# Design review: a nanobody against a Caballeronia sensor kinase

The target was a PAS/PAC sensor hybrid histidine kinase from Caballeronia, possibly a single domain of it, and the starting design was a 113-residue nanobody. All structures and binding effects described here were inferred by computation, not observed.

Target sequence: MVRVLVVDDEPAIADSLSIILKDAGYEVASAADGRSALAMATEWRPDIILSDLTMPRMGGEELLRRLKRTHALAHVPMIAMSALAPRAGLGFAGFLQKPFSILAMLKLIKKTAS

Starting design: QVQLQESGGGLVQPGGSLRLSCAASGTIFSETIMGWYRQAPGKERELVASIFNSGSTLYAESVEGRFTISRDNVKNTLYLQMNSLKPEDTAMYYCRDLLADSWGQGTQVTVSS

Structure prediction before any mutation:
Amino acid sequence: MVRVLVVDDEPAIADSLSIILKDAGYEVASAADGRSALAMATEWRPDIILSDLTMPRMGGEELLRRLKRTHALAHVPMIAMSALAPRAGLGFAGFLQKPFSILAMLKLIKKTAS
Amino acid sequence: QVQLQESGGGLVQPGGSLRLSCAASGTIFSETIMGWYRQAPGKERELVASIFNSGSTLYAESVEGRFTISRDNVKNTLYLQMNSLKPEDTAMYYCRDLLADSWGQGTQVTVSS
């Protein structure tokens, strides 16, 4: 079962995305910021990270950088959720521009997991 | 661009009812998660109800059994039926596409005798 880590500082959004992904057959955990996400990823070893870019203390770009510096996690693809596209070359595996549809999210996660 | 316009707020006595409406444009209504949030003075916004693309609903414990979220995908309109209103339901109410970054201006609900 593919493991998806959802990172979003808004609990209602993280919970709602987790419900949708569980219903789609994924195993799901969530974190409220980049620091908690990094700790969770280290222990739980997700196959994919789906993360908002704008979060307090540690945002999604810094989370990506720290994952890439961590040997055990450097291979984990990270999909960004954001109003604006991240700059090219940062190394996100994909990007969901807000507002996005549930179908677009599920298609991108499936593509990224295969 | 998502545009949201809330309406239907007002002053009501405890135990009364109100129905809020939200006209939406720029969202794929049937492909997103729509929700109602509220913000009381001095408090953070909180989600009170949401409706998923599947039609499944989720409610905050404080409103469960009293509030009903629904939507009309043809009219792109979100509703919140609020029954058995209490003074602690007094807040500005906002609708939201949870997969977007934008908010409407809200509609005030005041429950007072």
């Amino acid at each position: 079962m593919v493991r998806v880590l959802v990172v979003d500082d808004e609990p209602a959004i993280a919970d709602s995305l987790s419900i949708i992904l569980k219903d789609a057959g994924y195993e799901v955990a969530s974190a409220a910021d980049g620091r908690s996400a990094l700790a969770m990823a280290t222990e739980w070893r997700p196959d994919i990270i789906l993360s908002d870019l704008t979060m307090p203390r540690m945002g999604g770009e810094e989370l990506l950088r720290r994952l890439k510096r961590t040997h055990a996690l450097a291979h984990v693809p990270m999909i960004a959720m954001s109003a604006l596209a991240p700059r090219a070359g940062l190394g996100f595996a994909g990007f969901l521009q807000k507002p996005f549809s549930i179908l677009a999210m599920l298609k991108l996660i499936k593509k990224t997991a295969s | 661009q998502v545009q949201l316009q809330e309406s239907g707020g007002g002053l009501v006595q405890p135990g009364g009812s109100l129905r809020l409406s939200c006209a939406a444009s720029g969202t794929i209504f049937s492909e997103t998660i729509m929700g109602w949030y509220r913000q009381a003075p001095g408090k953070e916004r909180e989600l009170v109800a949401s409706i998923f693309n599947s039609g499944s609903t989720l409610y905050a414990e404080s409103v469960e059994g009293r509030f009903t979220i629904s939507r009309d995908n043809v009219k792109n309109t979100l509703y919140l039926q609020m029954n058995s209103l209490k003074p602690e339901d007094t807040a500005m109410y906002y609708c939201r596409d949870l997969l977007a970054d934008s908010w409407g201006q809200g509609t005030q609900v005041t429950v007072s005798s």

Numbering runs sequentially along each chain, without an antibody scheme. The binder's I33 and F52 lay against a target helix bearing S16, I19 and I20, with framework L47 against target A12. Binder V2, I28, E31, N53, L99 and A100 covered the target's P99–I102 stretch, with E31 and L99 making backbone hydrogen bonds. Salt bridges joined binder R96 to target E10 and binder D101 to target K98.

Each mutant was made from the baseline, meaning the best design so far, and compared with it.

## L99→I

The L99→I mutant's predicted engagement with the target faded sharply. In CDR3, leucine had rested against target F100 and hydrogen-bonded to it through the backbone. The mutant could not be placed reliably. Isoleucine branches closer to the backbone, which may have disturbed that fit, and the change was dropped.

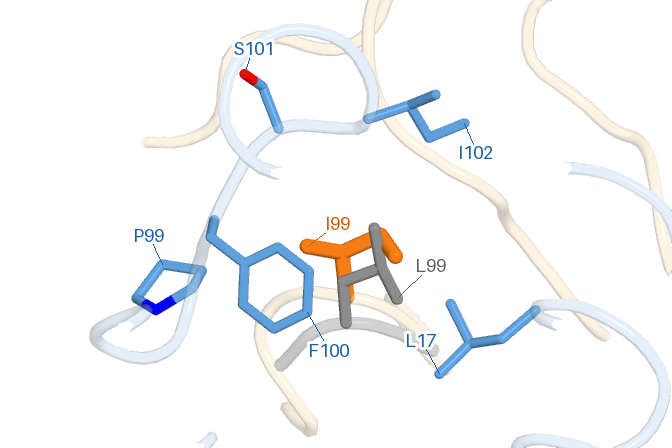
L99→I overlaid on the earlier design's pose near target F100 and I102, with the old side chain gray, the new one orange and target residues blue. Each close-up shows one of several predicted models, with close polar atoms joined by dashes; the description keeps to bonds found in a majority of the models.

## L58→W

The predicted effect of L58→W on binding was an improvement over the baseline. This CDR2 leucine had only grazed target I19, and tryptophan made no consistent target contact, so the contacts did not explain the gain. The mutant became the baseline.

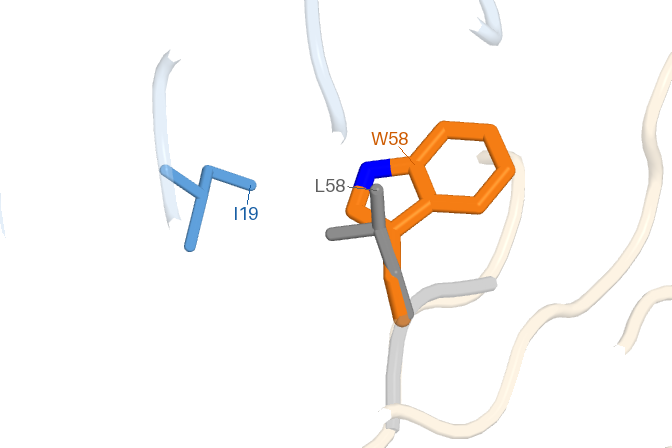
L58→W shown with target I19.

## D101→E

Against the target, the D101→E mutant was predicted to perform better than the baseline. This CDR3 position kept its salt bridge to target K98, and glutamate also nestled against target A83 and K98. Its extra methylene plausibly supplied reach and packing surface. The gain came despite the like charge of target D52 nearby and a lost contact between binder I28 and target S101. E101 joined W58 in the baseline.

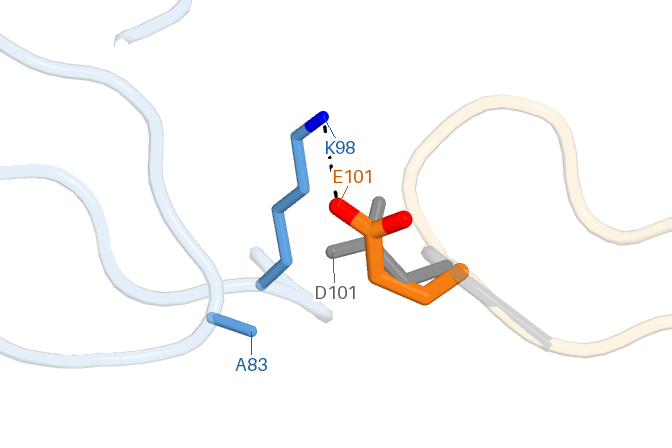
D101→E shown with target A83 and K98.

## T32→S

With T32→S, the modelled complex seemed far more loosely bound. Both residues at this CDR1 position only brushed target I102, so the contacts offered no explanation. Threonine's methyl group may have helped shape the loop, and T32 stayed.

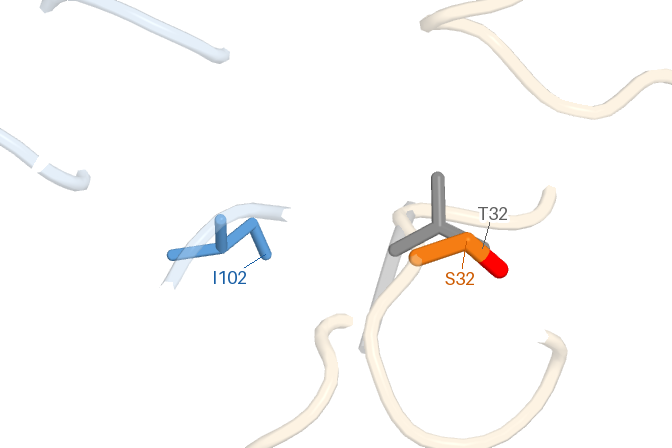
T32→S shown with target I102.

## I33→L

Against the baseline, I33→L was predicted to lose on binding. Leucine met the same target residues as this CDR1 isoleucine, S16, I20 and I102, but the pose shifted. Binder F52 left target S16 and I19 for I102, and binder V2 left target P99. Binder E31 gained contact with target L103, and binder S50 hydrogen-bonded to target S16, but these evidently did not compensate. Side-chain shape here seemed to set how the binder sat, and I33 was retained.

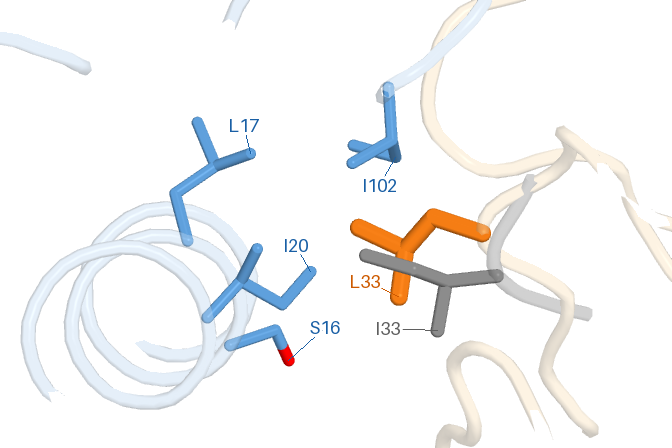
I33→L shown with target S16, L17, I20 and I102.

## F52→W

The F52→W mutant's engagement with the target fell steeply in the prediction. Tryptophan lay against target S16, I19 and I20, just as this CDR2 phenylalanine had. The contacts left the loss unexplained, though the larger ring may have fitted the helix surface less well. The baseline kept F52.

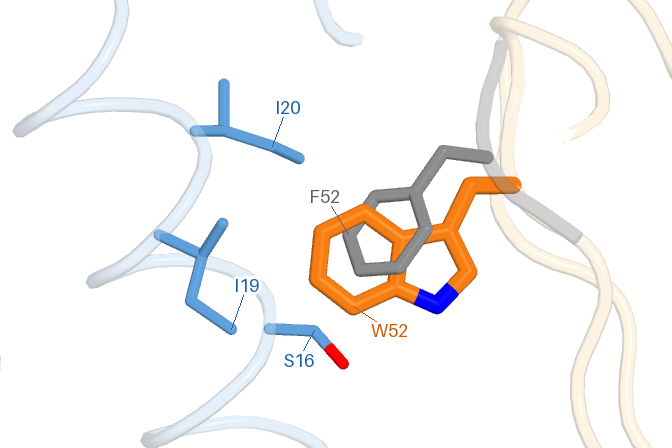
F52→W shown with target S16, I19 and I20.

## L99→W

The computed effect of L99→W on binding was a large reduction. Where leucine had sat against target F100, tryptophan gave no dependable binding arrangement. Together with the isoleucine result, this suggested that the position needed a particular shape as well as hydrophobicity. The change was discarded.

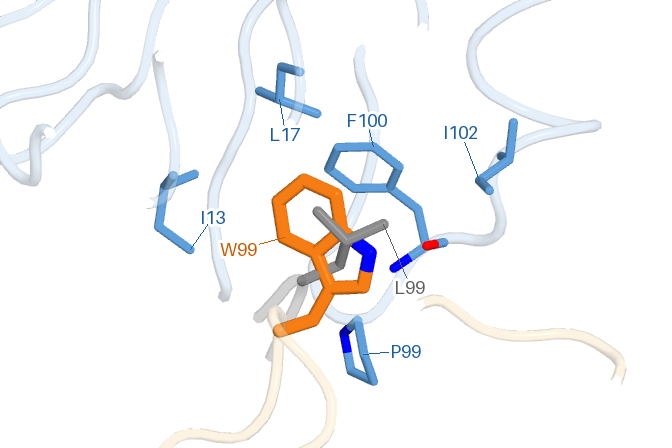
L99→W shown with target I13, L17, P99, F100 and I102.

## I33→K

The I33→K mutant was predicted to perform far worse than the baseline. Isoleucine had lain against target S16, I20 and I102, whereas the mutant had no well-defined placement. A long, charged side chain was probably a poor match for this mostly nonpolar patch, and it was not kept.

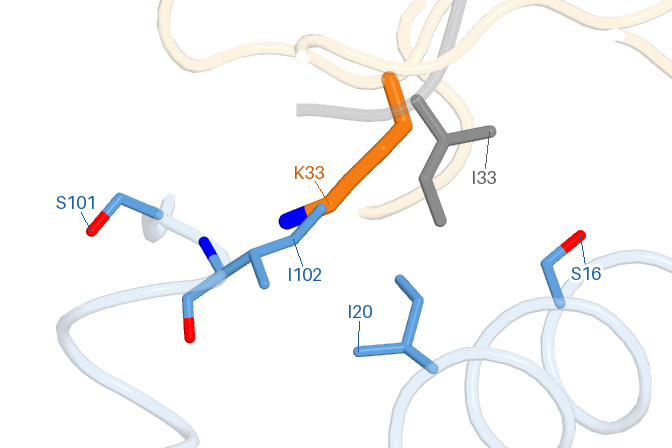
I33→K overlaid on the earlier design's pose near target S16, I20, S101 and I102.

## I33→W

With I33→W, the predicted complex seemed much more weakly held. No trustworthy pose emerged to replace isoleucine's fit between target I20 and I102. Tryptophan was probably too bulky, and the losses with leucine, lysine and tryptophan together pointed to a space suited to isoleucine's compact shape. I33 stayed.

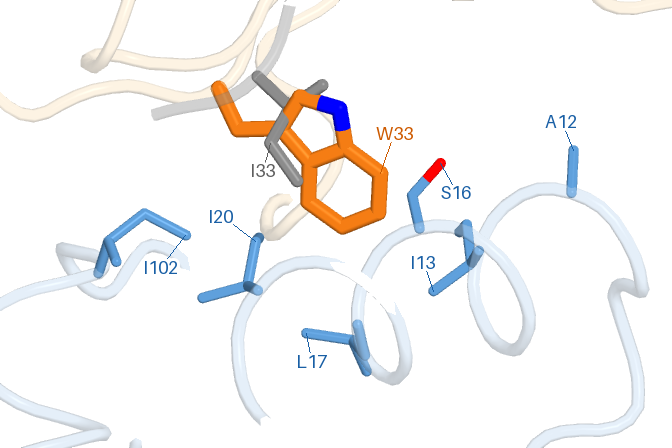
I33→W shown with target A12, I13, S16, L17, I20 and I102.

## L99→I with W58 and E101 present

Against the updated baseline, L99→I likely lost on binding by a wide margin. This time the mutant could be placed, and isoleucine kept leucine's contact with target F100 while also reaching I102. Binder I28 picked up target F100 and S101, and binder L98 replaced L47 against target A12. Binder E101 lost its packing against target K98. The altered branching appeared to unsettle the surrounding interface, so L99 remained.

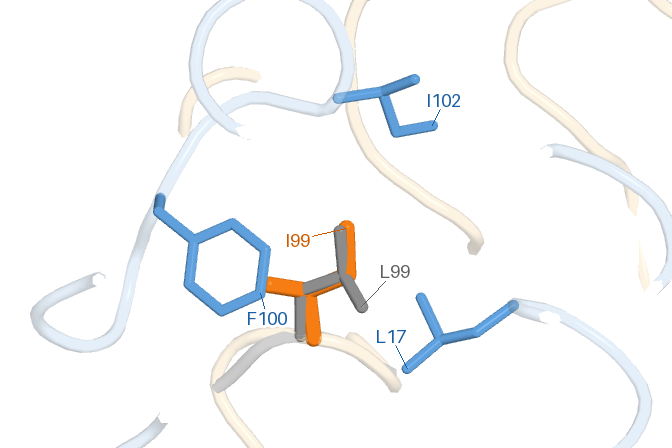
L99→I shown with target L17, F100 and I102.

## R96→D

The R96→D mutant's modelled engagement dropped heavily. This CDR3 arginine had formed a salt bridge with target E10, and with aspartate the binder found no convincing position. The change both shortened the side chain and reversed its charge, presumably replacing attraction with repulsion. R96 was retained.

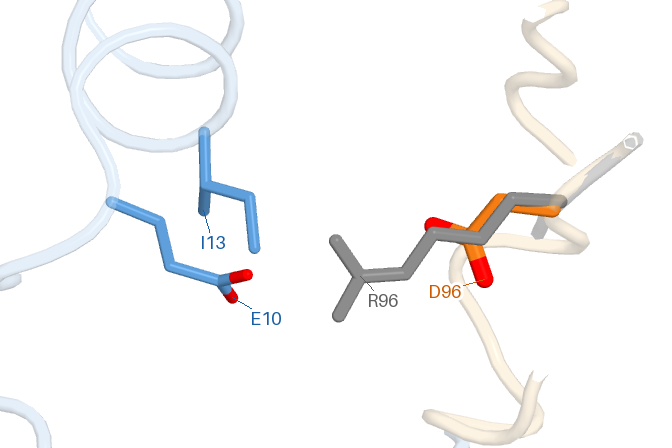
R96→D overlaid on the earlier design's pose near target E10 and I13.

## F52→H

The expected effect of F52→H on binding was a marked reduction. Histidine stayed against target S16 and I19 and added a hydrogen bond to S16, but lost phenylalanine's contact with I20. Binder L98 also gained contact with target I13. The smaller, more polar ring probably covered the helix's isoleucines less well, and the change was dropped.

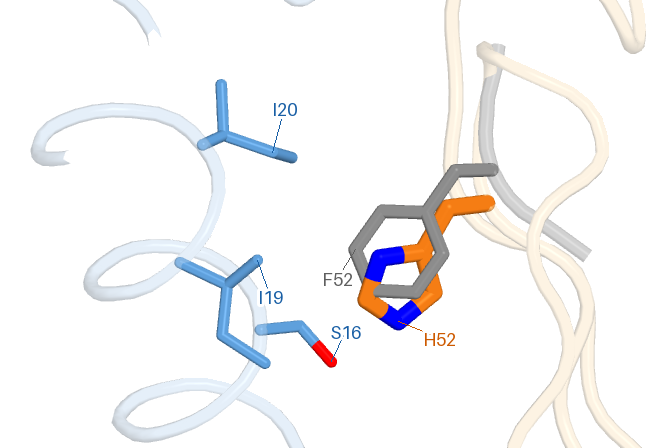
F52→H shown with target S16, I19 and I20.

## F52→Y

Against the target, the F52→Y mutant was predicted to fall far short of the baseline. Tyrosine preserved the contacts with target S16, I19 and I20 and hydrogen-bonded to S16, while binder I28 regained target S101. Those contacts did not account for the loss. Tryptophan, histidine and tyrosine all carry a polar group, which suggested that this surface preferred a wholly nonpolar ring. F52 stayed.

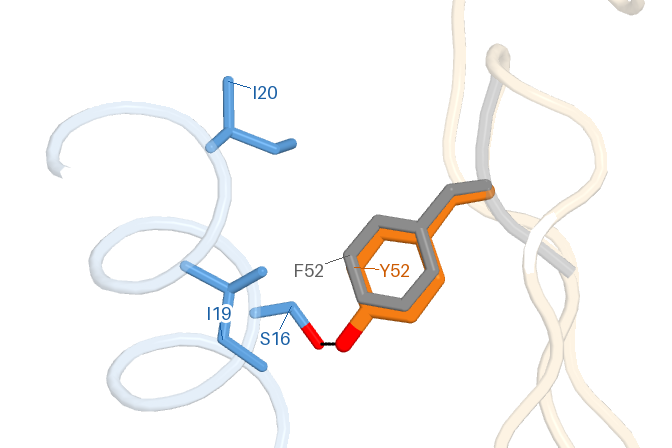
F52→Y shown with target S16, I19 and I20.

## A100→Y

With A100→Y, the computed complex seemed far less tightly bound. This CDR3 alanine had sat against target P99, and the mutant could not be positioned with any certainty. There may have been no room for a ring so close to the target loop, and the baseline kept A100.

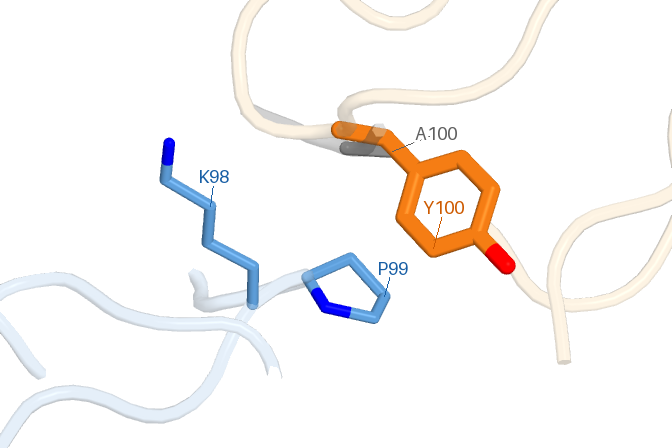
A100→Y shown with target K98 and P99.

## D97→Y

Against the baseline, D97→Y was predicted to lose heavily on binding. Both residues at this CDR3 position only skimmed target P99. Binder I28 gained contacts with target P99, F100 and S101, while binder I33 lost target S16. With so little direct contact, the loss may have come from altered loop support. The change was not kept.

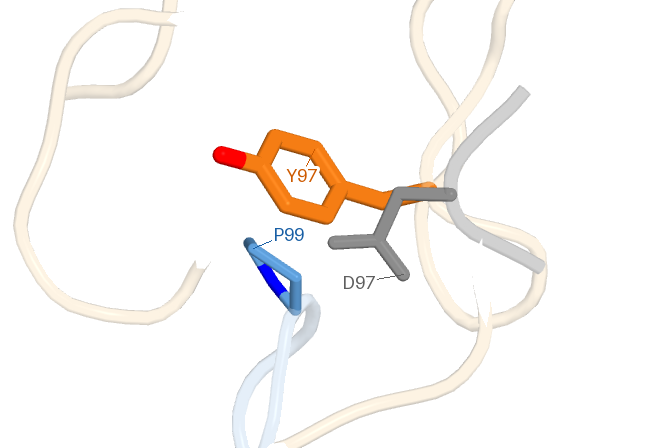
D97→Y shown with target P99.

## D97→S

The D97→S mutant's predicted engagement weakened greatly. Aspartate had hardly reached target P99, yet serine left the binder without a reliable pose. Since both a large and a small replacement fared badly, the carboxylate may have helped organize CDR3, although the target contacts could not show this. D97 was retained.

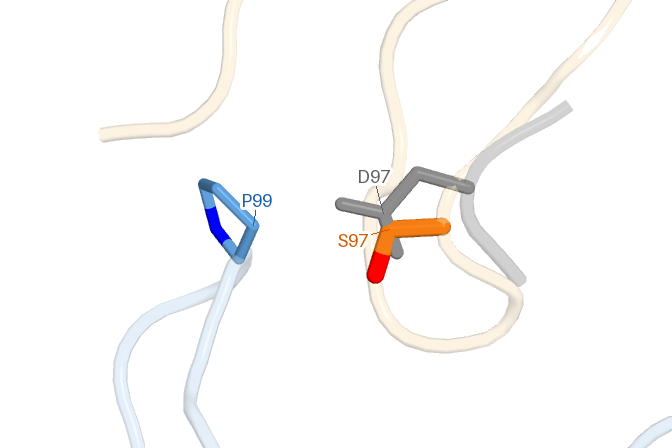
D97→S shown with target P99.

## The resulting design

The best design carried L58→W and D101→E. It was predicted to bind far better than the starting design, and its interface was modelled with confidence.

Final design: QVQLQESGGGLVQPGGSLRLSCAASGTIFSETIMGWYRQAPGKERELVASIFNSGSTWYAESVEGRFTISRDNVKNTLYLQMNSLKPEDTAMYYCRDLLAESWGQGTQVTVSS

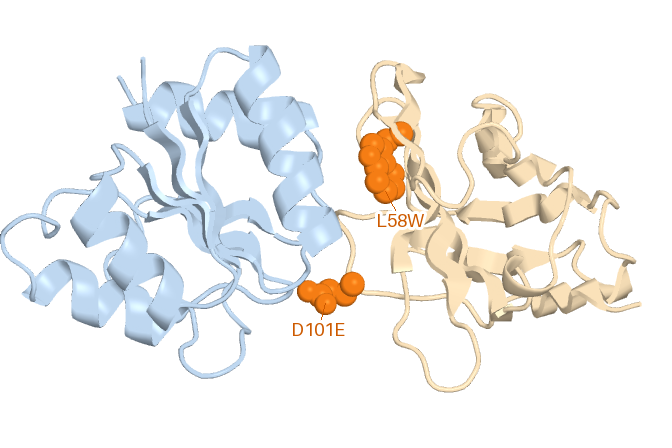
The whole final complex, with the target pale blue, the binder pale orange and the changed side chains, W58 and E101, as orange spheres.

## What this target wants

The predictions favored closely fitting nonpolar side chains at the core: binder I33 against target S16, I20 and I102, binder F52 against target S16, I19 and I20, and binder L99 against target F100. A small residue, binder A100, suited target P99. Binder V2, E31, L47 and N53 also contributed contacts but were never varied.

The predictions also favored complementary charges, with binder R96 facing target E10 and glutamate preferred to aspartate at binder position 101, facing target K98. Binder T32, W58 and D97 were preferred to the alternatives tried, despite little or no target contact.

They argued against added bulk at binder positions 33, 52, 99 and 100, charge at 33, charge reversal at 96, and trading F52's nonpolar ring for a hydrogen bond to target S16. Even swapping leucine and isoleucine at 33 or 99 reduced predicted binding, so chemical similarity was no guarantee of fit.